Designing a minibinder against an aldehyde-activating protein

Our target is an aldehyde-activating protein from the Roseobacteraceae, and here is its sequence: MTQLPATGRCRCGAVTLTVTALPVMTAACHCTGCRKMSASAFSLSMMLPAEGLEVSGVAPVRGGAGEEPCTHMCCSVCHGWLFTRITGMDGLVNVRPTLFDAPDWAMPFIETMCEEKLPWANTPAAHRFDRFPEPEDFGSLMEAYRDRQT

We begin with a three-helix minibinder of 65 residues: REEIREMMKLMEDSDDSEVNMAVKVAIYLDYKNGELNDEEFEELAEELREAFERSLERRRRRRRQ

In silico complex, binder last:
Amino acid sequence: MTQLPATGRCRCGAVTLTVTALPVMTAACHCTGCRKMSASAFSLSMMLPAEGLEVSGVAPVRGGAGEEPCTHMCCSVCHGWLFTRITGMDGLVNVRPTLFDAPDWAMPFIETMCEEKLPWANTPAAHRFDRFPEPEDFGSLMEAYRDRQT
Amino acid sequence: REEIREMMKLMEDSDDSEVNMAVKVAIYLDYKNGELNDEEFEELAEELREAFERSLERRRRRRRQ
């Protein structure tokens, strides 16, 4: 189990991320946008309280499509994807968990946009969605995530 | 809430999956906190489904071109 605080770095080491709160959800997304952004079969994210993320070192820059409401932040030196903030959701942040030595955070609990997945790209996620979970489902999903280790 | 509808409009114009999740979390939290009653929650959830369907249809059209 990953101990707090935890530190992660971009590939080049110029940006340091410090996490002081546990994730409330971890996910793999198979949509074509996420695949292009990550250059991978799927993206990985962990959602955590925004006050639990501290950024230090070289200041990140906005990357990806750069459109409201998503602010994708990338290392300004190596251009690796680091985290995403969303306008209107100031209390949460999506962080790329593979920037940390945290295999428990990197394991997705849910998969989204499975209708767009590459046929060979499987994960051990407990819950799979052809598109996205509905708002009605989030309470139970977050509770299930919280209880997954007990 | 007007903020959630504004985010849905932005989601409809975007391919970004993180927006979809954010809108869903916002609807759930407002309902959990008593800011939406059952009818308002169902209405926003249906509006979200419709907005997302329109977004997917636009993506399908662009791929064919």
């Amino acid at each position: 189990m990953t101990q707090l605080p935890a530190t992660g770095r971009c590939r080049c080491g110029a940006v340091t991320l410090t996490v002081t709160a546990l994730p409330v959800m971890t996910a793999a997304c198979h949509c074509t946008g996420c695949r292009k952004m990550s250059a991978s079969a799927f993206s990985l994210s962990m959602m955590l309280p925004a006050e639990g993320l501290e950024v230090s070192g070289v200041a990140p820059v906005r990357g990806g499509a750069g459109e409201e409401p998503c602010t994708h932040m990338c290392c300004s030196v190596c251009h690796g994807w680091l985290f995403t903030r969303i306008t209107g959701m100031d209390g949460l942040v999506n962080v790329r968990p593979t920037l940390f030595d945290a295999p428990d955070w990197a394991m997705p609990f849910i998969e989204t946009m499975c209708e767009e997945k590459l046929p060979w790209a499987n994960t051990p996620a407990a819950h799979r969605f052809d598109r996205f979970p509905e708002p009605e489902d989030f309470g139970s999903l977050m509770e299930a995530y919280r209880d997954r280790q007990t | 809430r007007e903020e959630i509808r504004e985010m849905m409009k932005l989601m409809e114009d975007s391919d970004d999956s993180e927006v979809n999740m954010a809108v869903k979390v916002a609807i759930y939290l407002d309902y959990k906190n008593g800011e939406l009653n059952d009818e308002e929650f169902e209405e926003l959830a249906e509006e979200l489904r419709e907005a997302f369907e329109r977004s997917l249809e636009r993506r399908r059209r662009r791929r064919r071109q």

The site on the target combines a hydrophobic patch, around M47, I86, M89 and L92, with a polar corner at H72, T84, N94 and R96. Alongside run the rings of target F132, P133, P135 and F138, with charged residues such as E116, R131 and E134 nearby. The binder lays its second helix across this surface, flanked by the other two.

Every structure and outcome we discuss is a prediction from a structural model, plausible but never checked by experiment. Each mutant is a set of swaps in the binder, and we compare it with the parent sequence, the best design so far.

The first mutant, with A26L, F41R and F52Y, is predicted to be a weaker binder than the parent sequence, so we drop it. In the parent, binder A26 meets target M89, while the two phenylalanines cover target P135 and E136 on one side and M113, R131 and F132 on the other. Added bulk or polarity may disturb these contacts, but the mutant cannot be placed reliably enough to tell.

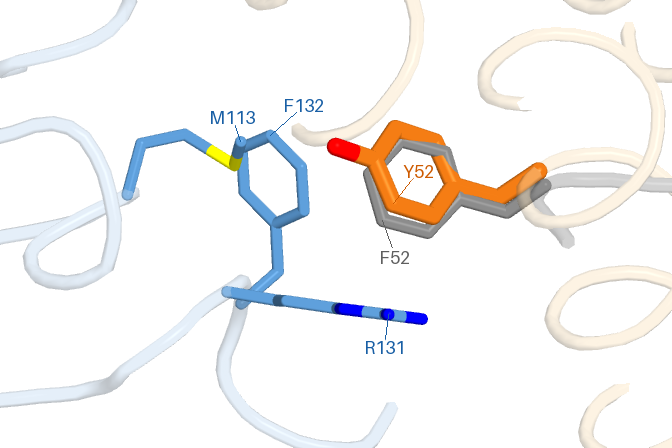
Here is F52Y beside target M113, R131 and F132, with the old side chain gray, the new one orange and the target's residues blue. In every panel, a dashed line is a polar contact in that particular model; a bond that most other predictions lack is treated as absent in the text.

Carrying N20V, M21V and I27W, the binder is expected to attach less firmly, and the parent stays. The original side chains, all on the second helix, lie along target F132, P133, P135 and F138. Valine shortens the reach of position 21 and tryptophan demands room at 27, though without a dependable bound structure either explanation is a guess.

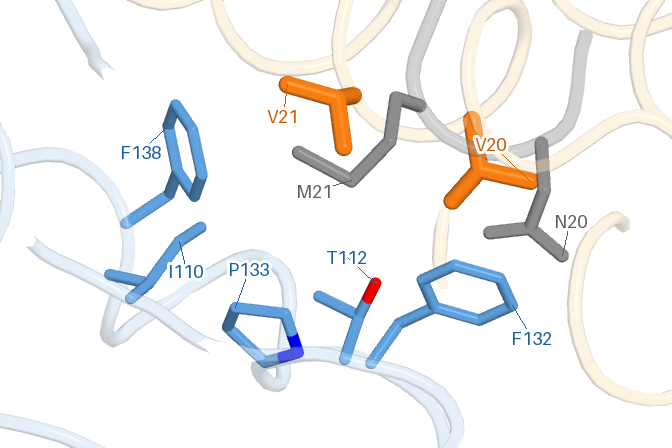
M21V and N20V appear with target I110, F132, P133 and F138.

With M7R, L48W and R59K, the modelled hold is looser than the parent's, and we move on. Binder M7 originally grazes target I86 through M89, binder L48 rests on target P135, and binder R59 forms a salt bridge with target E116. A charge beside the hydrophobic patch could be costly, as could the large tryptophan, but the new contacts are too uncertain to read.

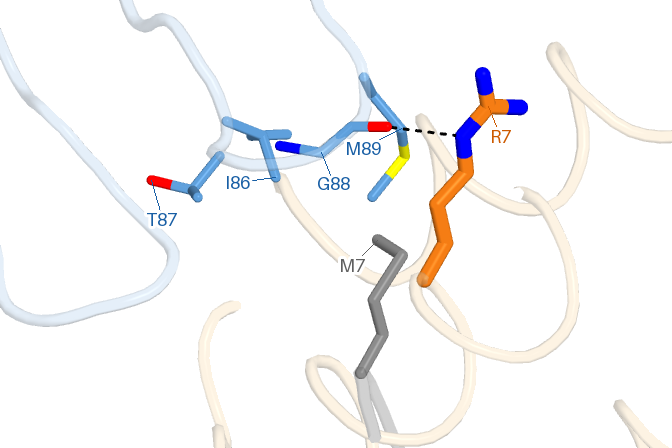
M7R is shown near target I86, T87, G88 and M89.

Together, M21Y, I27V and R63E are predicted to help binding greatly, and this mutant becomes the parent sequence. Like the methionine, binder Y21 meets target F132 and F138, but it trades target P133 for A27 and M47 on the strands. The ring plausibly fills that space better. Binder V27 still touches target P135, and binder E63 keeps a hydrogen bond to target T32 while losing the salt bridge to E116. We cannot divide the credit among the swaps.

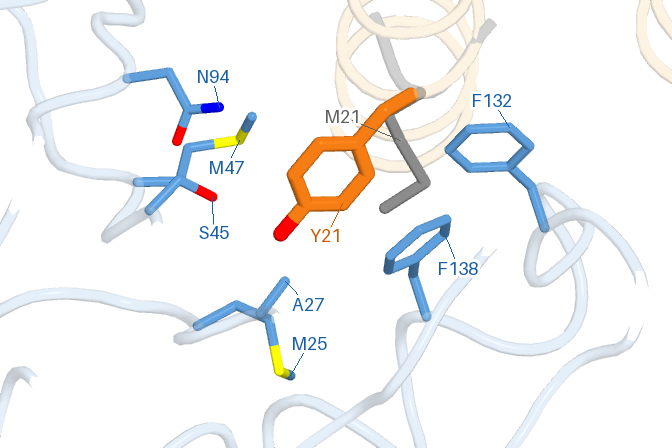
M21Y is shown among target A27, M47, F132 and F138.

The binder with D13K, S17A and V19I matches the parent in the predictions, so we keep the parent. Binder K13, in a loop, only brushes target E67. Alanine at 17 preserves the serine's contacts with target C31 and F132, and isoleucine at 19 retains target P69 and C70 but loses I86. Little changes at the interface.

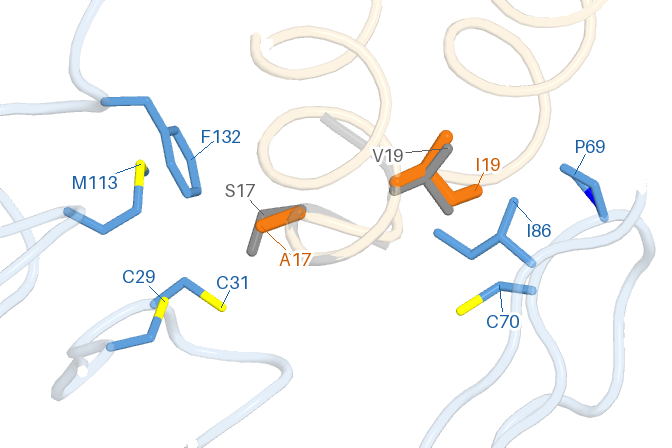
V19I and S17A appear with target C31, P69, C70, I86 and F132.

Next, S14E, Y28F and R59K give what is computed to be an equally effective binder, and they are not adopted. Binder F28 covers target P135, F138, G139 and M142 just as the tyrosine does, suggesting that the hydroxyl is dispensable. Binder E14 settles against target P69, while binder K59 keeps the hydrogen bond to target T32 without the bridge to E116.

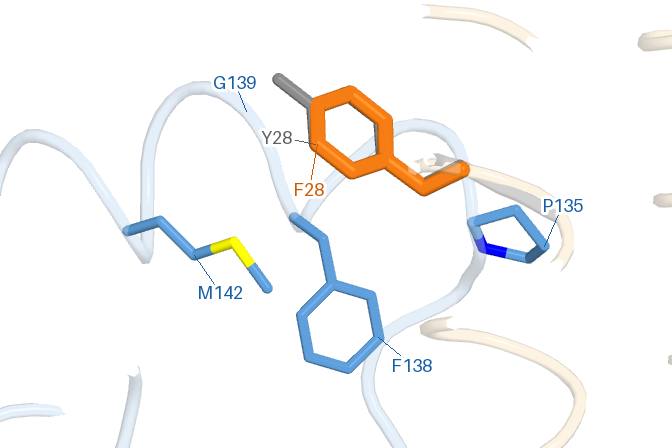
Y28F faces target P135, F138, G139 and M142.

Carrying E18Q, V27I and R59K, the binder is predicted to attach far less firmly, and we discard it. Binder E18 normally hydrogen-bonds to target N94 and pairs with target R96. Neutral glutamine makes neither interaction, so this corner probably needs the carboxylate. The whole binder shifts: its I27 leaves target P135, and its Y21 loses target M47 and F138, although its K59 preserves the arginine's contacts.

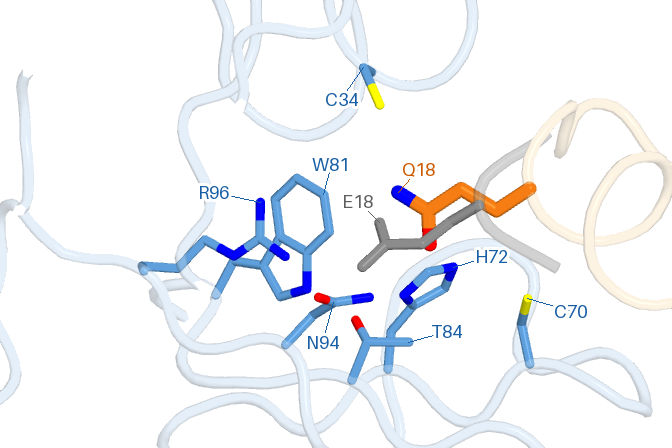
E18Q is shown with target H72, T84, N94 and R96.

With M7I, A22V and E63L, the modelled hold is firmer than the parent's, and all three carry forward. Where alanine touches target M89, binder V22 reaches target M47, I86 and L92. On the first helix, binder I7 keeps target M89 and adds G88. Better coverage of the hydrophobic patch may outweigh the hydrogen bond to target T32 that position 63 gives up.

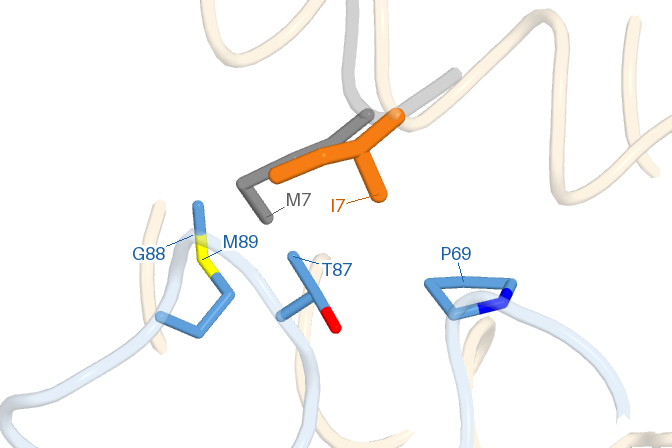
M7I appears beside target P69, T87, G88 and M89.

For this binder, Y21V, F41E and R49N are expected to hinder binding severely, so the parent stands. Binder V21 no longer reaches target A27 or F138. On the third helix, glutamate at 41 loses the phenylalanine's contacts with target P135 and E136, and asparagine at 49 touches target P135 instead of E134. Removing both aromatic rings likely leaves too much surface uncovered.

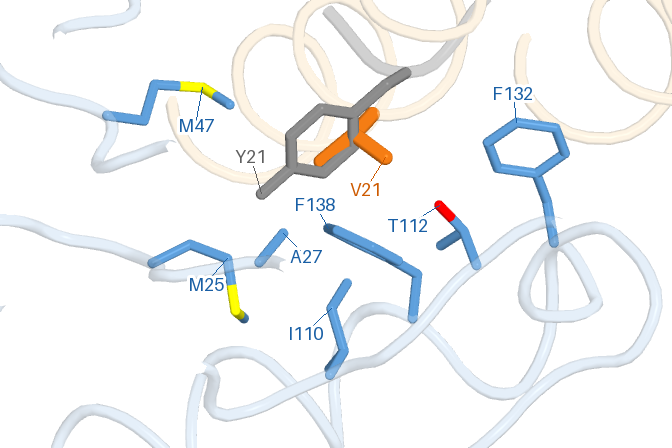
Y21V is shown among target A27, M47, I110, F132 and F138.

The binder with S17A, Y21M and L56M is predicted to underperform the parent, and we set it aside. Binder M21 keeps target I110, F132 and F138 but misses A27 and M47. Binder A17 loses target C31, while position 56 keeps its partners. Since S17A was tolerated in an earlier mutant, the missing tyrosine is the likelier cause.

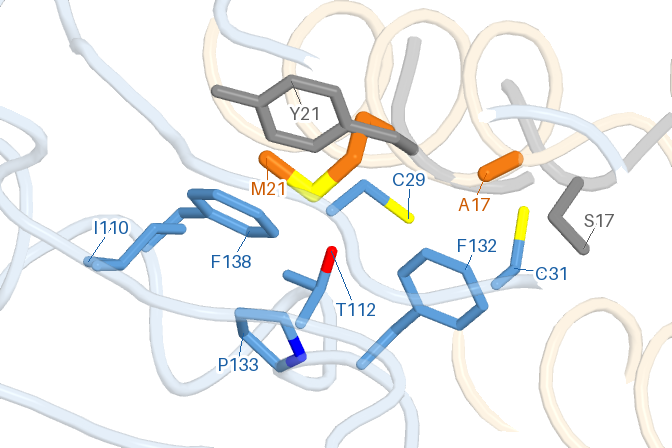
Y21M and S17A appear with target C31, I110, F132 and F138.

The mutant with V19W, N20I and R49K is computed to be a stronger binder, and it becomes the parent sequence. The swapped residues' own contacts hardly explain this. Binder W19 only skims target I86, binder I20 meets target F132 as before, and binder K49 loosens the contact with target E134. The benefit may be indirect, through the first helix, where binder I4 gains target M89 and binder I7 gains target P69 and I86.

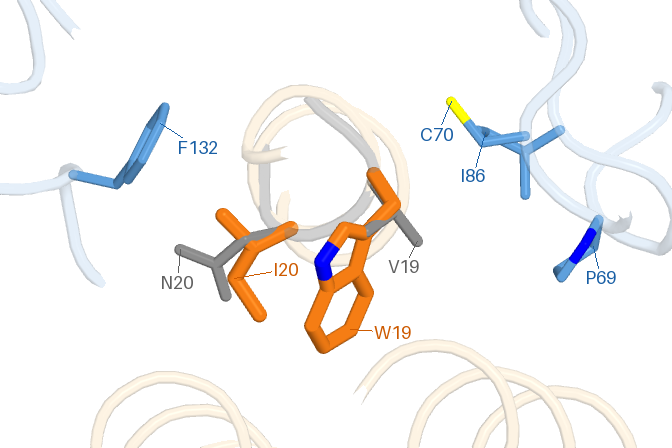
V19W and N20I are shown with target P69, C70, I86 and F132.

Carrying K24A, L48W and R60E, the binder is expected to attach less firmly, so none is kept. Alanine at 24 gives up the lysine's hydrogen bond to the target P133 backbone and its salt bridge to target E134. Reversing the charge at 60 removes bridges to target E115 and E116. Binder W48 spreads over target F132, E134 and P135, apparently without making up the difference.

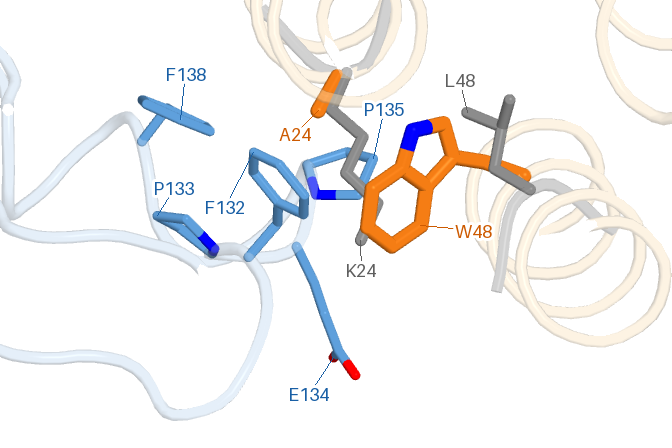
K24A and L48W appear beside target F132, P133, E134 and P135.

With V23A, A45S and K49R, the modelled hold is neither firmer nor looser, and the parent remains. Binder positions 23 and 45 still touch target M89 and P135, respectively. Binder R49 gains a salt bridge to target E134, while binder K24 loses its hydrogen bond to target P133. These changes may offset each other, or both may be minor.

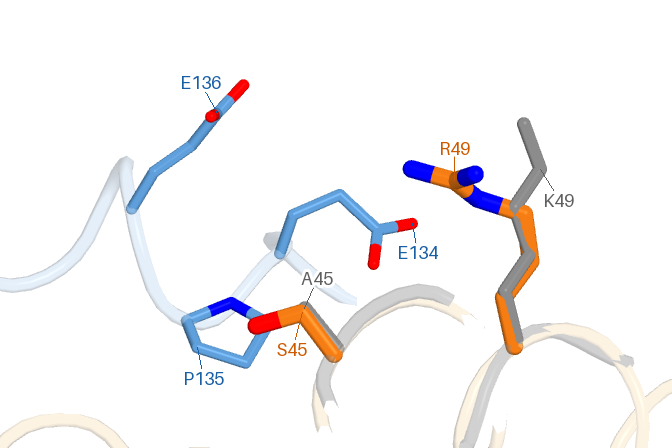
A45S and K49R are shown near target E134, P135 and E136.

Together, Y28N, F52L and E53M are predicted to hinder binding greatly, and we leave them behind. Binder N28 keeps the tyrosine's neighbors and adds hydrogen bonds to the backbone of target P135 and G139. But binder L52 loses target M113 and R131, and binder Y21 slips away from target I110 and F132. Position 53 stays marginal. The new hydrogen bonds seem a poor exchange for the aromatic side chains.

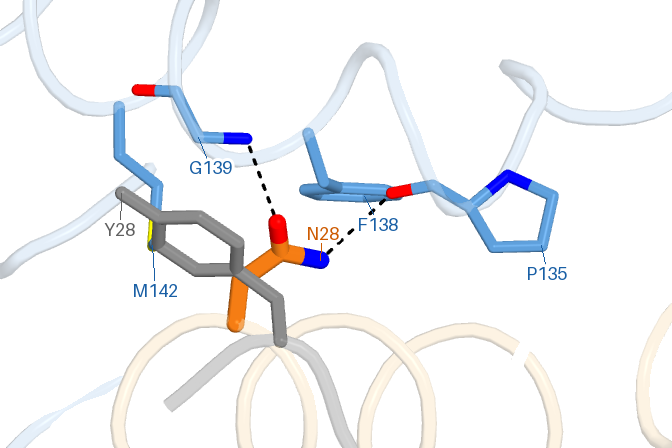
Y28N faces target P135, F138, G139 and M142.

The binder with V23F, K24R and A45S falls far below the parent in predicted binding and is dropped. Although still positive, binder R24 lies against target P135 and F138 without the lysine's polar links. Binder F23 stays on target M89, and its bulk may be why binder I7 loses target I86 and M89. Serine at 45, tolerated earlier, still meets target P135.

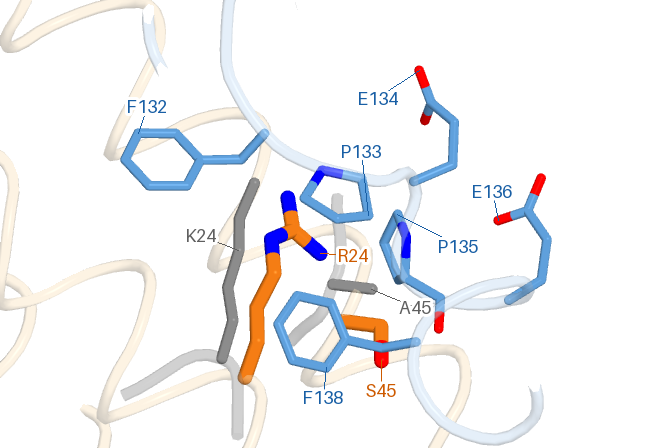
K24R and A45S appear with target P133, E134, P135 and F138.

The mutant with Y28F, L56F and R60E is modelled as a weaker binder, so the parent holds. Binder F28 and F56 both keep their old partners and add others. Binder E60, however, replaces salt bridges to target E115 and E116 with a negative charge near target E116. That repulsion is a reasonable suspect, even though binder R59 now pairs with the same glutamate.

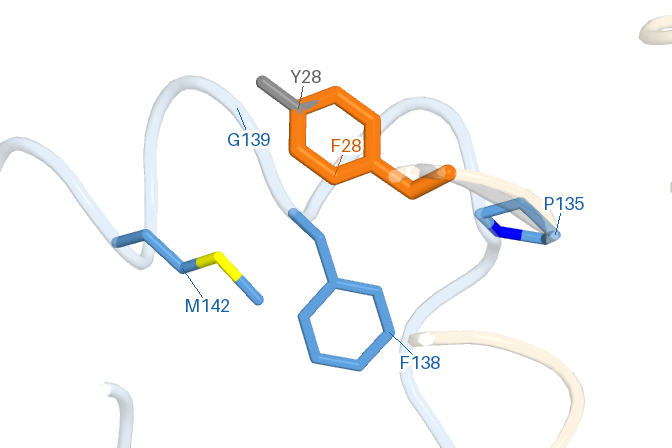
Y28F is shown against target P135, F138, G139 and M142.

Carrying D15P, E18M and K24M, the binder is expected to attach far less firmly, and we keep the parent. Binder M18 occupies the polar corner but loses the hydrogen bonds to target T84 and N94 and the bridge to R96. Binder M24 likewise loses the links to target P133 and E134, while position 15 remains peripheral. Hydrophobic contact seems unable to replace these charged groups.

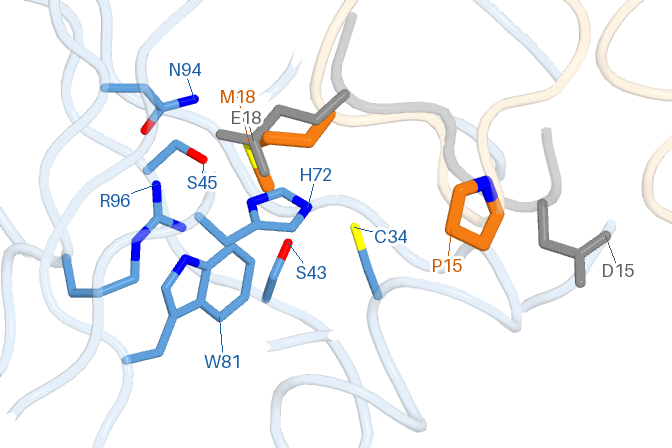
E18M and D15P appear with target H72, W81, N94 and R96.

With I7Y, A22 restored by V22A, and L48W, the predicted hold is far looser than the parent's, and the swaps are discarded. In the parent, binder I7 and V22 cover the hydrophobic patch around target I86, while binder L48 just grazes target P135. Tyrosine may crowd the patch and alanine underfill it, but the mutant has no trustworthy placement to confirm this.

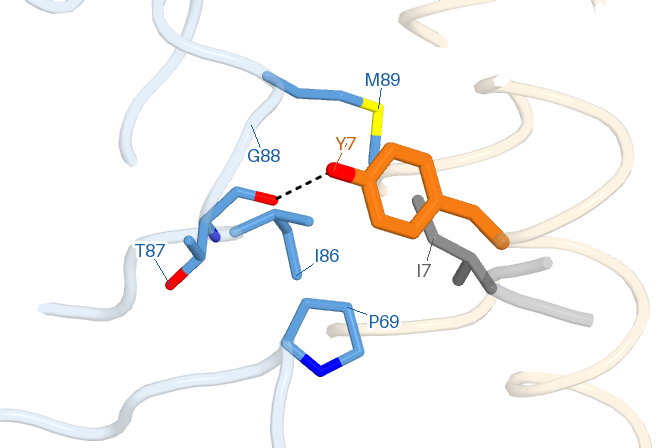
I7Y is shown near target P69, I86, G88 and M89.

The best design overall is therefore the mutant that introduced V19W, N20I and R49K. It also differs from the start by M7I, M21Y, A22V, I27V and R63L, and it is predicted to bind far better than the starting design. Here is its sequence: REEIREIMKLMEDSDDSEWIYVVKVAVYLDYKNGELNDEEFEELAEELKEAFERSLERRRRRLRQ

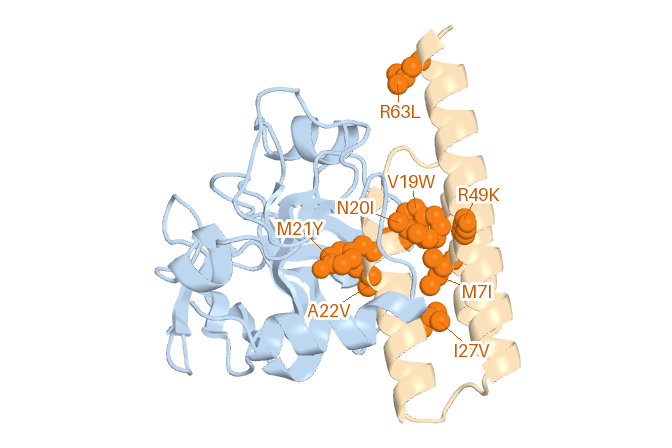
The whole final complex shows the target in pale blue and the binder in pale orange, with side chains that differ from the start as orange spheres.

So what does this target want? The swaps always come in groups, so our reading of single positions is an inference. The predictions favor a second helix with glutamate at 18, facing target T84, N94 and R96, and tyrosine at 21, spanning from target A27 and M47 to F132 and F138. They favor lysine at 24 beside target P133 and E134, and an aromatic ring at 28, where either tyrosine or phenylalanine appears to serve.

Over the hydrophobic patch, they favor medium-sized branched side chains, as in binder I7 and V22. On the third helix, they favor keeping binder F41 and F52, along with a positive residue at 60 near target E115 and E116.

The changes they warn against are neutralizing binder position 18, replacing the ring at 21 with valine or methionine, substituting the lysine at 24 and making 60 acidic. Large aromatics at 7, 23, 27 or 48 also appear only in mutants predicted to bind more weakly.